User: One aspartate in a loop of this target draws several positively charged side chains from the antibody. The target is the ribosomal silencing factor RsfS from a Chloroflexota bacterium, and the binder is an antibody Fv. I want to learn what makes a design better here.
Target: MNFKGSIISIETARSVIDVASEGQASDIVLIDVSNVSDYCDHLIIMTADNNRQIDNLAKKIKEIMWVRGAPIRHIEGEPESGWVLLDQGNLVTHIFSEEKRSMYDLDELWNTGVALVRIQ
Starting binder, heavy then light chain: VH: QVKLVQSGAEVKKPGASVKVSCKASGYTITSGRIAWVRQAPGQGLEWIGEIRPKHDVTNYAQKFQGRATMTADTSTSTVYMELSSLRSEDTAVYYCARLSYPGFALAVWGQGTTVTVSS VL: DIQMTQSPSSLSASVGDRVTITCQASQDIKFKLNWYQQKPGKAPKLLIYYTDNLESGVPSRFSGSGSGTDYTFTISSLQPEDIATYYCQQSRSLPYTFGGGTKVEIK

Predicted complex (target, then binder):
């Protein structure tokens, strides 16, 4: 997909949150990082219980984003590693196992961002 | 597909300056950072600095502060690194590379530009 | 600046051998450690980022591990095409410094 200049709306970003919540991801956050990041405007970070759930979440998010006209540009990582990144340009979504989320501590990395959504 | 293509080899005298270009394709250069790394003959990799085109910010390793200048031209998708007051020790292959999020690893490299400084 | 001490500087091993390269950072780099392969006359190629994540298309015989200041790169079964120089790099704090490199040869 060579979609250039697409801006993912906040409403479209919130639909990722809805998919994550329905898929029983935990500790879901949406962060505005537009003032501090070179790579995106918004980050979504969530925790999955196991590798199968990571895979399912990634597939569901990919499906809904394609339907909404905001296809995933790039997928990084593998569900078996405990970390998958979905890159949509101005929106980036991280799906972690609990272990990998604690290890990489991206919440601390972006603590100067503005949290817009937090779900247990 | 992200690609970085650099300008051709340069031969310079001591005291001169060199400006190496790095043209990006397959992405918008305001998305991410471009680093410059050099490698002298038979030696390891040496970080020079980075440019953050979105924020118009540069950062140089202390060794190169005052001699290196990085700029970006978003209209041509090109980043430049200029090194002034060249010495024979600056003879090296100069690479540009794109830093990837989230590890800030150098995932995409240019082909390298050989700069030879000789009297 | 964070100094990266990479060892050994060179090694020679047989096809099928397990090869281990280490990097020690002068301070905690919080898993922000990357590994590169460089063949003569070529640009470096990213193999592993963030300690243990394989870049797409990198064979599974390559792996990374570590924490804090001590990191390890492993080739589980050395192949002829793995002849190269390997570099670690920290991306915790600018400047993102490299280790001195490890030249790997087949004996």
């Amino acid at each position: 997909m060579n979609f250039k200049g697409s801006i993912i709306s906040i409403e479209t970003a919130r639909s990722v949150i809805d998919v994550a919540s329905e898929g029983q991801a935990s500790d879901i956050v949406l962060i505005d990082v537009s003032n501090v990041s070179d790579y995106c405007d918004h980050l979504i970070i969530m925790t999955a219980d196991n590798n199968r759930q990571i895979d399912n979440l990634a597939k569901k998010i990919k499906e809904i984003m394609w339907v909404r006209g905001a296809p995933i540009r790039h997928i990084e990582g593998e569900p078996e590693s405990g970390w998958v990144l979905l890159d949509q340009g101005n929106l980036v979504t991280h799906i972690f196992s609990e272990e990998k989320r604690s290890m990489y501590d991206l919440d601390e990395l972006w603590n100067t961002g503005v949290a817009l959504v937090r779900i247990q | 597909q992200v690609k970085l293509v650099q300008s051709g080899a340069e031969v310079k005298k001591p005291g001169a300056s060199v400006k190496v270009s790095c043209k990006a394709s397959g992405y918008t250069i305001t998305s991410g950072r471009i680093a410059w790394v050099r490698q002298a003959p038979g030696q390891g990799l040496e970080w020079i600095g980075e440019i953050r085109p979105k924020h118009d910010v540069t950062n140089y390793a202390q060794k190169f502060q005052g001699r290196a200048t990085m700029t970006a031209d978003t209209s041509t998708s090109t980043v430049y690194m200029e090194l002034s007051s060249l010495r024979s020790e600056d003879t090296a292959v100069y690479y540009c590379a794109r830093l990837s999020y989230p590890g800030f690893a150098l995932a995409v490299w240019g082909q390298g530009t050989t700069v030879t400084v000789s009297s | 600046d964070i100094q990266m001490t990479q060892s050994p500087s060179s090694l020679s091993a047989s096809v099928g051998d397990r090869v281990t390269i280490t990097c020690q950072a002068s301070q905690d780099i919080k898993f922000k450690l990357n590994w590169y392969q460089q063949k003569p006359g070529k640009a470096p190629k990213l193999l592993i980022y963030y300690t243990d994540n394989l870049e797409s298309g990198v064979p599974s015989r390559f792996s990374g591990s570590g924490s804090g200041t001590d990191y390890t790169f492993t080739i589980s079964s050395l192949q002829p095409e793995d002849i190269a120089t390997y570099y670690c790099q920290q991306s915790r704090s600018l400047p993102y410094t490299f280790g001195g490199g490890t030249k790997v040869e087949i004996k």
Which residue is that, and what surrounds it?

Expert: It is target D38, in the loop S34–D41. Numbering is sequential along each chain. In the starting model, H:R33 and H:R52 both form salt bridges with D38, and H:G32 pairs with it backbone to backbone. Heavy-chain CDR3 covers target Y39, L85 and H94, while the light chain sits over target E76, W83, K100, M103 and Y104. Nothing here is measured in a lab: the structures are computed, and each effect is called from a structure prediction model's own rating of the interface.

User: Start at the aspartate. Is predicted binding preserved, improved or reduced following H:R33→M?

Expert: Reduced, by a large margin in the prediction. H:R33, in CDR-H1, packs against target D38, forms a salt bridge with it, and its backbone hydrogen-bonds to Y39. With methionine the model finds no placement it trusts, so there are no new contacts to read. A likely reason is that methionine has no charge to answer the aspartate. The starting design stays the reference.

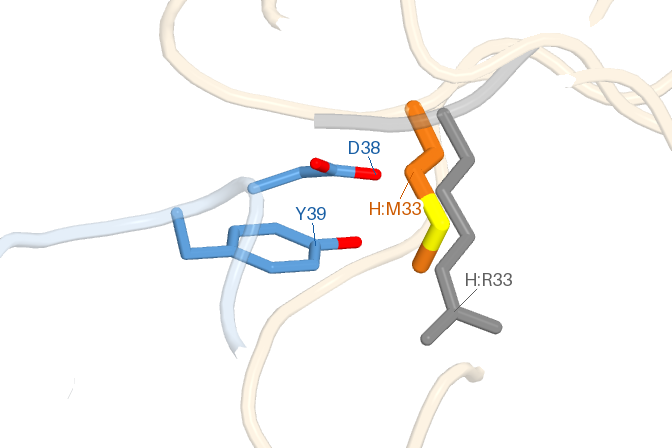
Close-up of H:R33→M, old side chain gray and new one orange, with target D38 and Y39 in blue. Dashes in these pictures mark polar contacts in a single prediction; the discussion ignores those that don't recur across predictions.

User: Now the light chain. Does L:F31→N hurt or help the predicted binding?

Expert: It hurts, and the predicted drop is large. L:F31, in CDR-L1, lays its ring on target M103. The asparagine version has no reliable pose, so its contacts can't be compared. Asparagine is smaller and polar, which probably suits a greasy methionine poorly. The reference is unchanged.

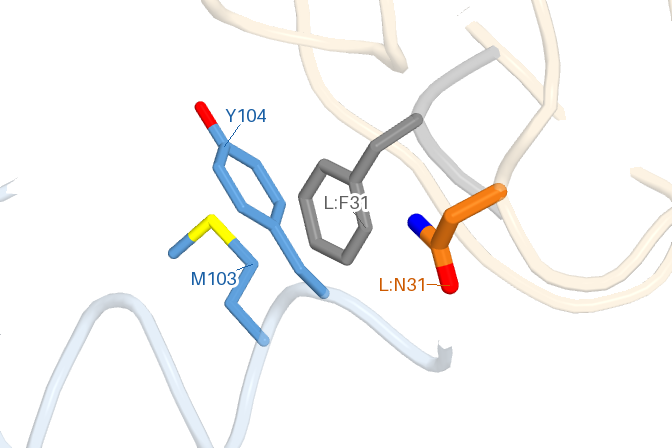
Close-up of L:F31→N, with target M103 and Y104.

User: Would L:Y50→F make the binder better?

Expert: Probably, yes; the model predicts a plain improvement. L:Y50, in CDR-L2, packs on target Y104 and hydrogen-bonds to that residue's backbone. Phenylalanine gives up the hydrogen bond but keeps the packing. Elsewhere, H:H55 loses its hydrogen bond to D38. Since the design gains despite both losses, the hydroxyl seems dispensable and a purely nonpolar ring seems to suit this spot. L:F50 is carried into the reference.

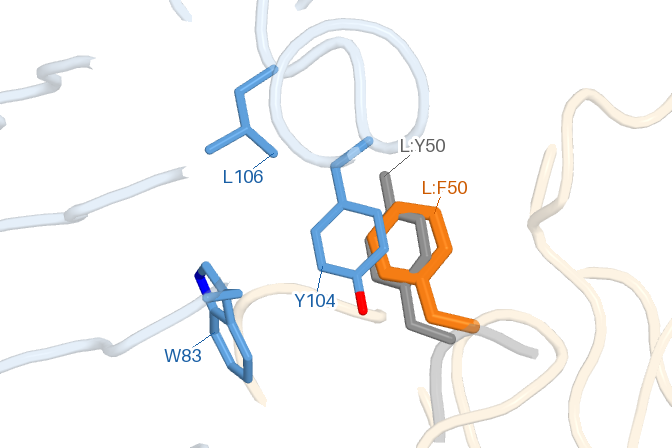
Close-up of L:Y50→F, with target W83, Y104 and L106.

User: A basic question about the base of CDR-H3: what does H:R98→V do to predicted affinity?

Expert: It reduces it, by a lot. H:R98 only grazes target Y39, and valine makes no lasting contact at all. The visible losses are at neighbors: H:G32 loses its backbone pairing with D38, H:R52 its hydrogen bond to the backbone of V36, and H:K54 its hydrogen bond to the backbone of S37. Those fit a weaker interface, but the contacts don't show why changing H:R98 would cause them. The mutation is dropped.

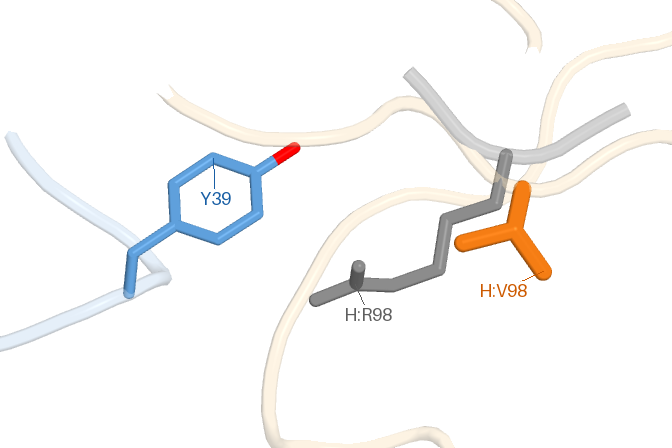
Close-up of H:R98→V, with target Y39.

User: Two residues along, is predicted binding preserved, improved or reduced following H:S100→Y?

Expert: Reduced, again heavily, according to the model. H:S100, in CDR-H3, makes only marginal contact with target Y39. The tyrosine reaches E76 and packs there, and L:R92 gains a salt bridge with E108. Against that, H:R52 and H:K54 lose their hydrogen bonds to the backbones of V36 and S37. The added bulk may disturb how the heavy chain sits on the loop. The reference keeps serine.

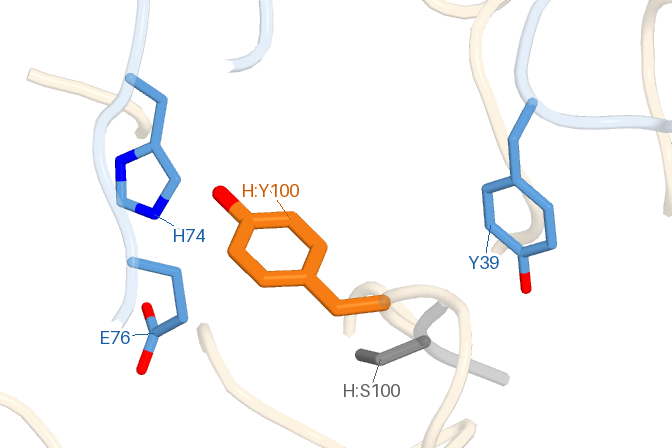
Close-up of H:S100→Y, with target Y39, H74 and E76.

User: Does H:G32→Y hurt or help the predicted binding?

Expert: It hurts, with another large predicted drop. H:G32, in CDR-H1, has no side chain and meets target D38 through a backbone-to-backbone hydrogen bond. With tyrosine there, the model can't place the complex with confidence. A large side chain is probably hard to fit where the glycine backbone sits against the target. Glycine stays.

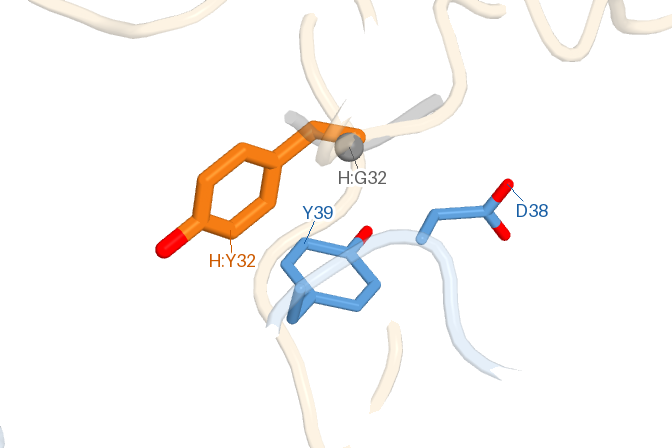
Close-up of H:G32→Y, the variant laid onto the earlier design's pose, with target D38 and Y39.

User: Would H:H55→F make the binder better?

Expert: Probably, yes, by a plain margin in the prediction. In the current reference H:H55, in CDR-H2, packs on target N35 and V36 and hydrogen-bonds to the backbone of S37. Phenylalanine loses that bond but packs on N35, V36, S37 and D38. H:R52 loses its packing on D38, though its salt bridge remains. The broader nonpolar contact plausibly outweighs the lost polar one. H:F55 joins L:F50 in the reference.

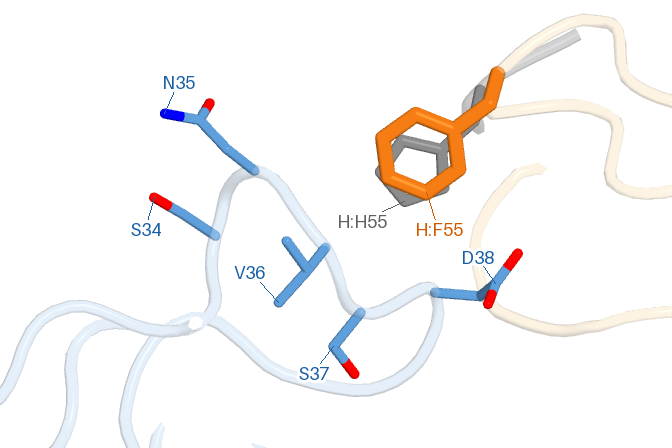
Close-up of H:H55→F, with target S34, N35, V36, S37 and D38.

User: And the other arginine at the aspartate: what does H:R52→L do to predicted affinity?

Expert: It lowers it greatly. H:R52, in CDR-H2, forms a salt bridge with target D38 and hydrogen-bonds to the backbone of V36. Leucine can do neither, and the model loses its confident pose. An uncharged, nonpolar side chain probably leaves the aspartate poorly matched, even with H:R33 still present. The reference stands.

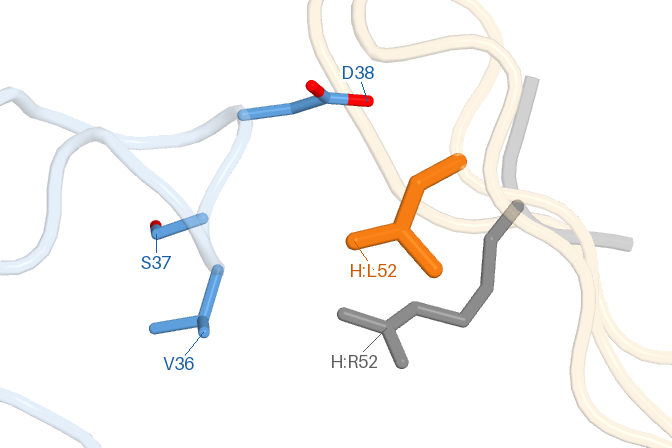
Close-up of H:R52→L, with target V36, S37 and D38.

User: Back in CDR-H3, is predicted binding preserved, improved or reduced following H:S100→A?

Expert: Preserved; the prediction is about the same. Alanine makes the same slight contact with target Y39 as serine does. The serine hydroxyl therefore seems to contribute little, while a small side chain is tolerated. With no gain, the mutation isn't adopted.

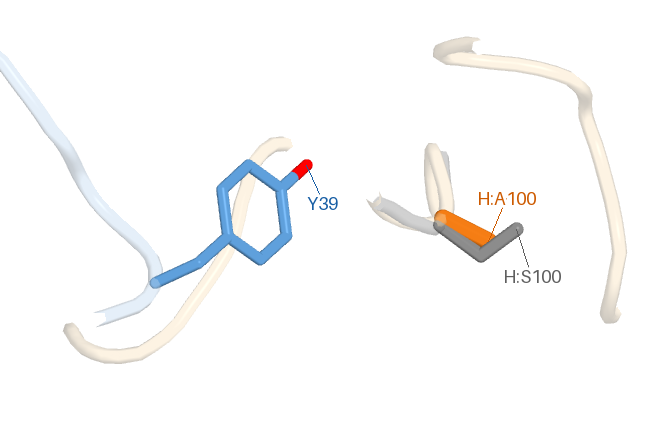
Close-up of H:S100→A, with target Y39.

User: Does L:D52→W hurt or help the predicted binding?

Expert: It helps, a plain predicted gain. L:D52, in CDR-L2, forms a salt bridge with target K100. Tryptophan gives that up and instead packs on K100, M103 and Y104, while neighboring L:F50 adds packing on M103. A large aromatic surface probably suits this mixed patch better than a single charge pair. The reference now carries L:F50, H:F55 and L:W52.

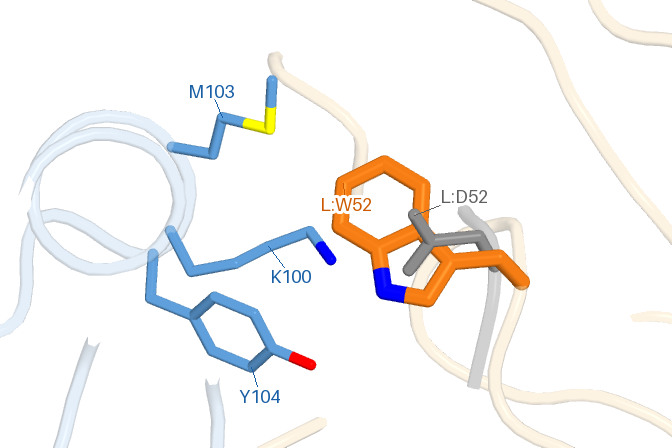
Close-up of L:D52→W, with target K100, M103 and Y104.

User: On that reference, would H:R33→L make the binder better?

Expert: Probably not; it looks far worse in the model. H:R33 packs on target D38 and Y39 and holds its salt bridge with D38. Leucine, like methionine before it, leaves no pose the model is sure of. Both replacements lack the positive charge, which is the likeliest common reason. Arginine stays.

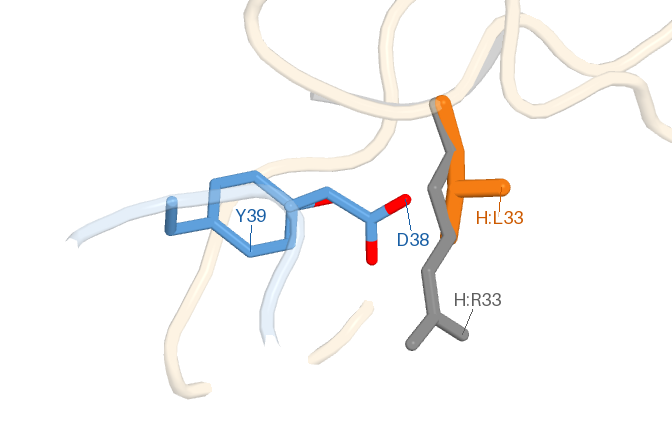
Close-up of H:R33→L, the variant laid onto the earlier design's pose, with target D38 and Y39.

User: What does L:F31→V do to predicted affinity?

Expert: It reduces it, plainly but less drastically than asparagine did against its own reference. Valine packs on target M103 and Y104, and L:K32 gains a hydrogen bond to the backbone of Y104, but L:F50 loses its packing on M103. Valine is nonpolar yet smaller and lacks a ring, so it may cover the methionine less well. The contact list alone doesn't settle it. The reference keeps phenylalanine.

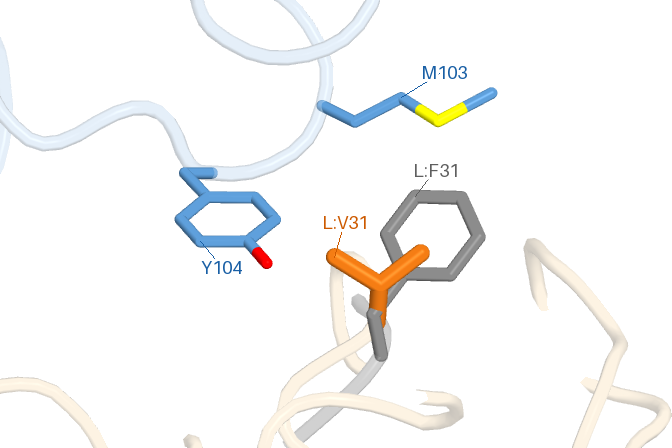
Close-up of L:F31→V, with target M103 and Y104.

User: A charge-preserving swap next: is predicted binding preserved, improved or reduced following H:R52→K?

Expert: Reduced, by a plain predicted margin. Arginine's salt bridge with target D38 and hydrogen bond to the V36 backbone both go; lysine scarcely meets D38. H:K54 now packs on D38 and H:Y101 on L43, while H:P102 loses H94. Positive charge alone seems insufficient here, perhaps because arginine can make more hydrogen bonds than lysine. The mutation is rejected.

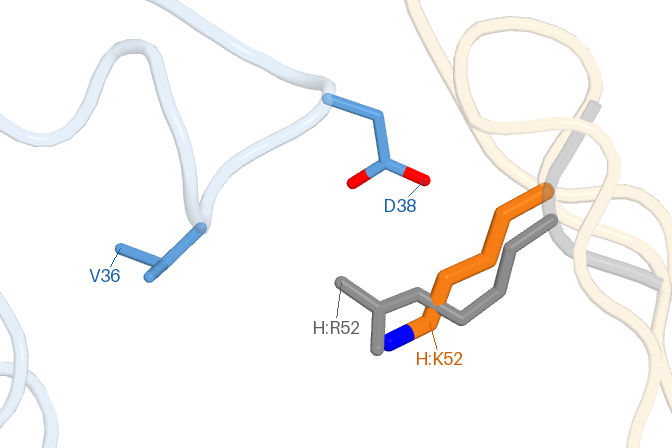
Close-up of H:R52→K, with target V36 and D38.

User: Does H:F55→H, restoring the starting residue, hurt or help the predicted binding?

Expert: It hurts, plainly, in the model. Histidine regains its hydrogen bond to the backbone of target S37 and still packs on N35, V36 and S37, but no longer on D38. H:K54 gains a salt bridge with D41, H:Y101 packs on L43 and H:F104 on L109, while L:N53 loses W83. Despite those gains the design falls back, consistent with a nonpolar ring suiting this loop better. Phenylalanine remains.

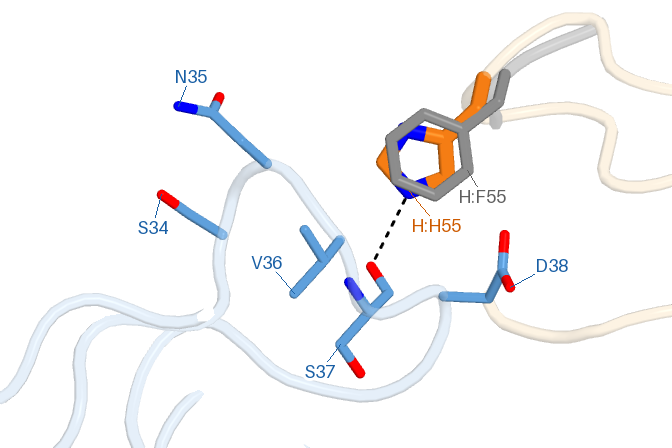
Close-up of H:F55→H, with target S34, N35, V36, S37 and D38.

User: Would L:Y49→V make the binder better?

Expert: Probably not; the model rates it plainly worse. L:Y49, a framework residue, hydrogen-bonds to target E76 and packs on E76 and W83. Valine makes no stable contact with the target. H:Y101 picks up L43 and L:R92 a salt bridge with E108, apparently without making up the difference. Ring and hydroxyl vanish together, so their shares can't be separated. The reference is kept.

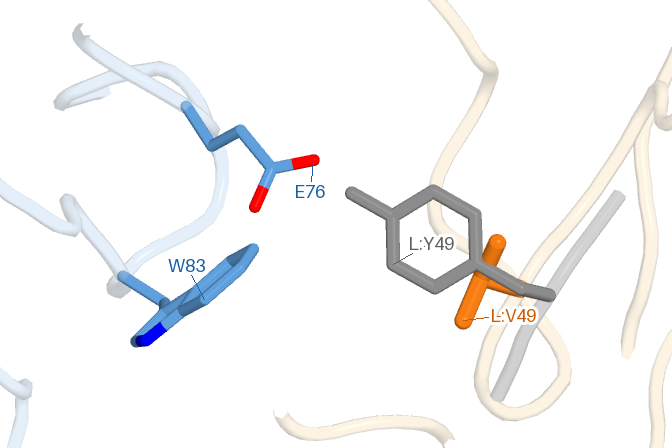
Close-up of L:Y49→V, with target E76 and W83.

User: Which design is the best overall?

Expert: The one carrying L:Y50→F, H:H55→F and L:D52→W, predicted to be far better than the start, with a confident modelled interface. Whether it really binds is unknown.
Best binder, heavy then light chain: VH: QVKLVQSGAEVKKPGASVKVSCKASGYTITSGRIAWVRQAPGQGLEWIGEIRPKFDVTNYAQKFQGRATMTADTSTSTVYMELSSLRSEDTAVYYCARLSYPGFALAVWGQGTTVTVSS VL: DIQMTQSPSSLSASVGDRVTITCQASQDIKFKLNWYQQKPGKAPKLLIYFTWNLESGVPSRFSGSGSGTDYTFTISSLQPEDIATYYCQQSRSLPYTFGGGTKVEIK

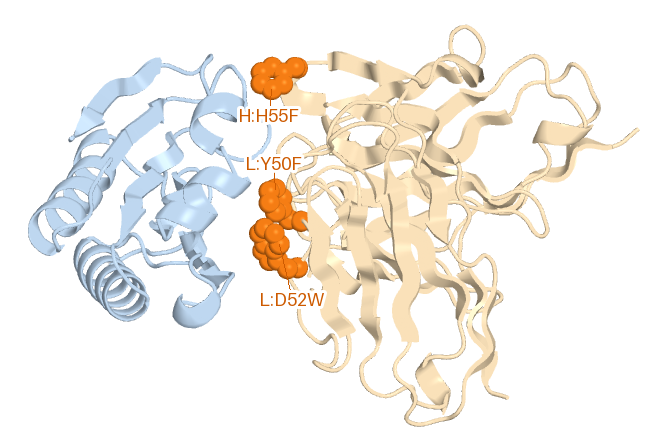
The whole final complex, target pale blue and binder pale orange, with the side chains that differ from the start as orange spheres.

User: So what does this target want from a binder?

Expert: The predictions favor arginine at both H:33 and H:52, facing target D38. Uncharged replacements fail badly at either position, and lysine at H:52 is also worse. Keep glycine at H:32, where tyrosine is strongly disfavored, and a small residue at H:100, where serine and alanine rate alike but tyrosine does not. Keep H:R98 too, though its contacts don't explain its importance.

Against the loop N35–D38, H:55 favors phenylalanine over histidine, in both directions of the swap. Around M103 and Y104, the light chain favors aromatic, largely nonpolar surface: phenylalanine at L:31 and L:50, tryptophan at L:52. There, losing a hydrogen bond or a salt bridge was acceptable when ring packing was kept or gained. L:Y49 should stay to meet E76 and W83, since valine loses both.

What to avoid, then, is removing charge at D38, adding bulk at H:32 or H:100, and shrinking the ring at L:31. Polar contacts are not all equal here: those of the two arginines appear essential, while those given up at L:50, L:52 and H:55 appear replaceable by the particular aromatics tried. These remain patterns in predictions, to be tested by experiment.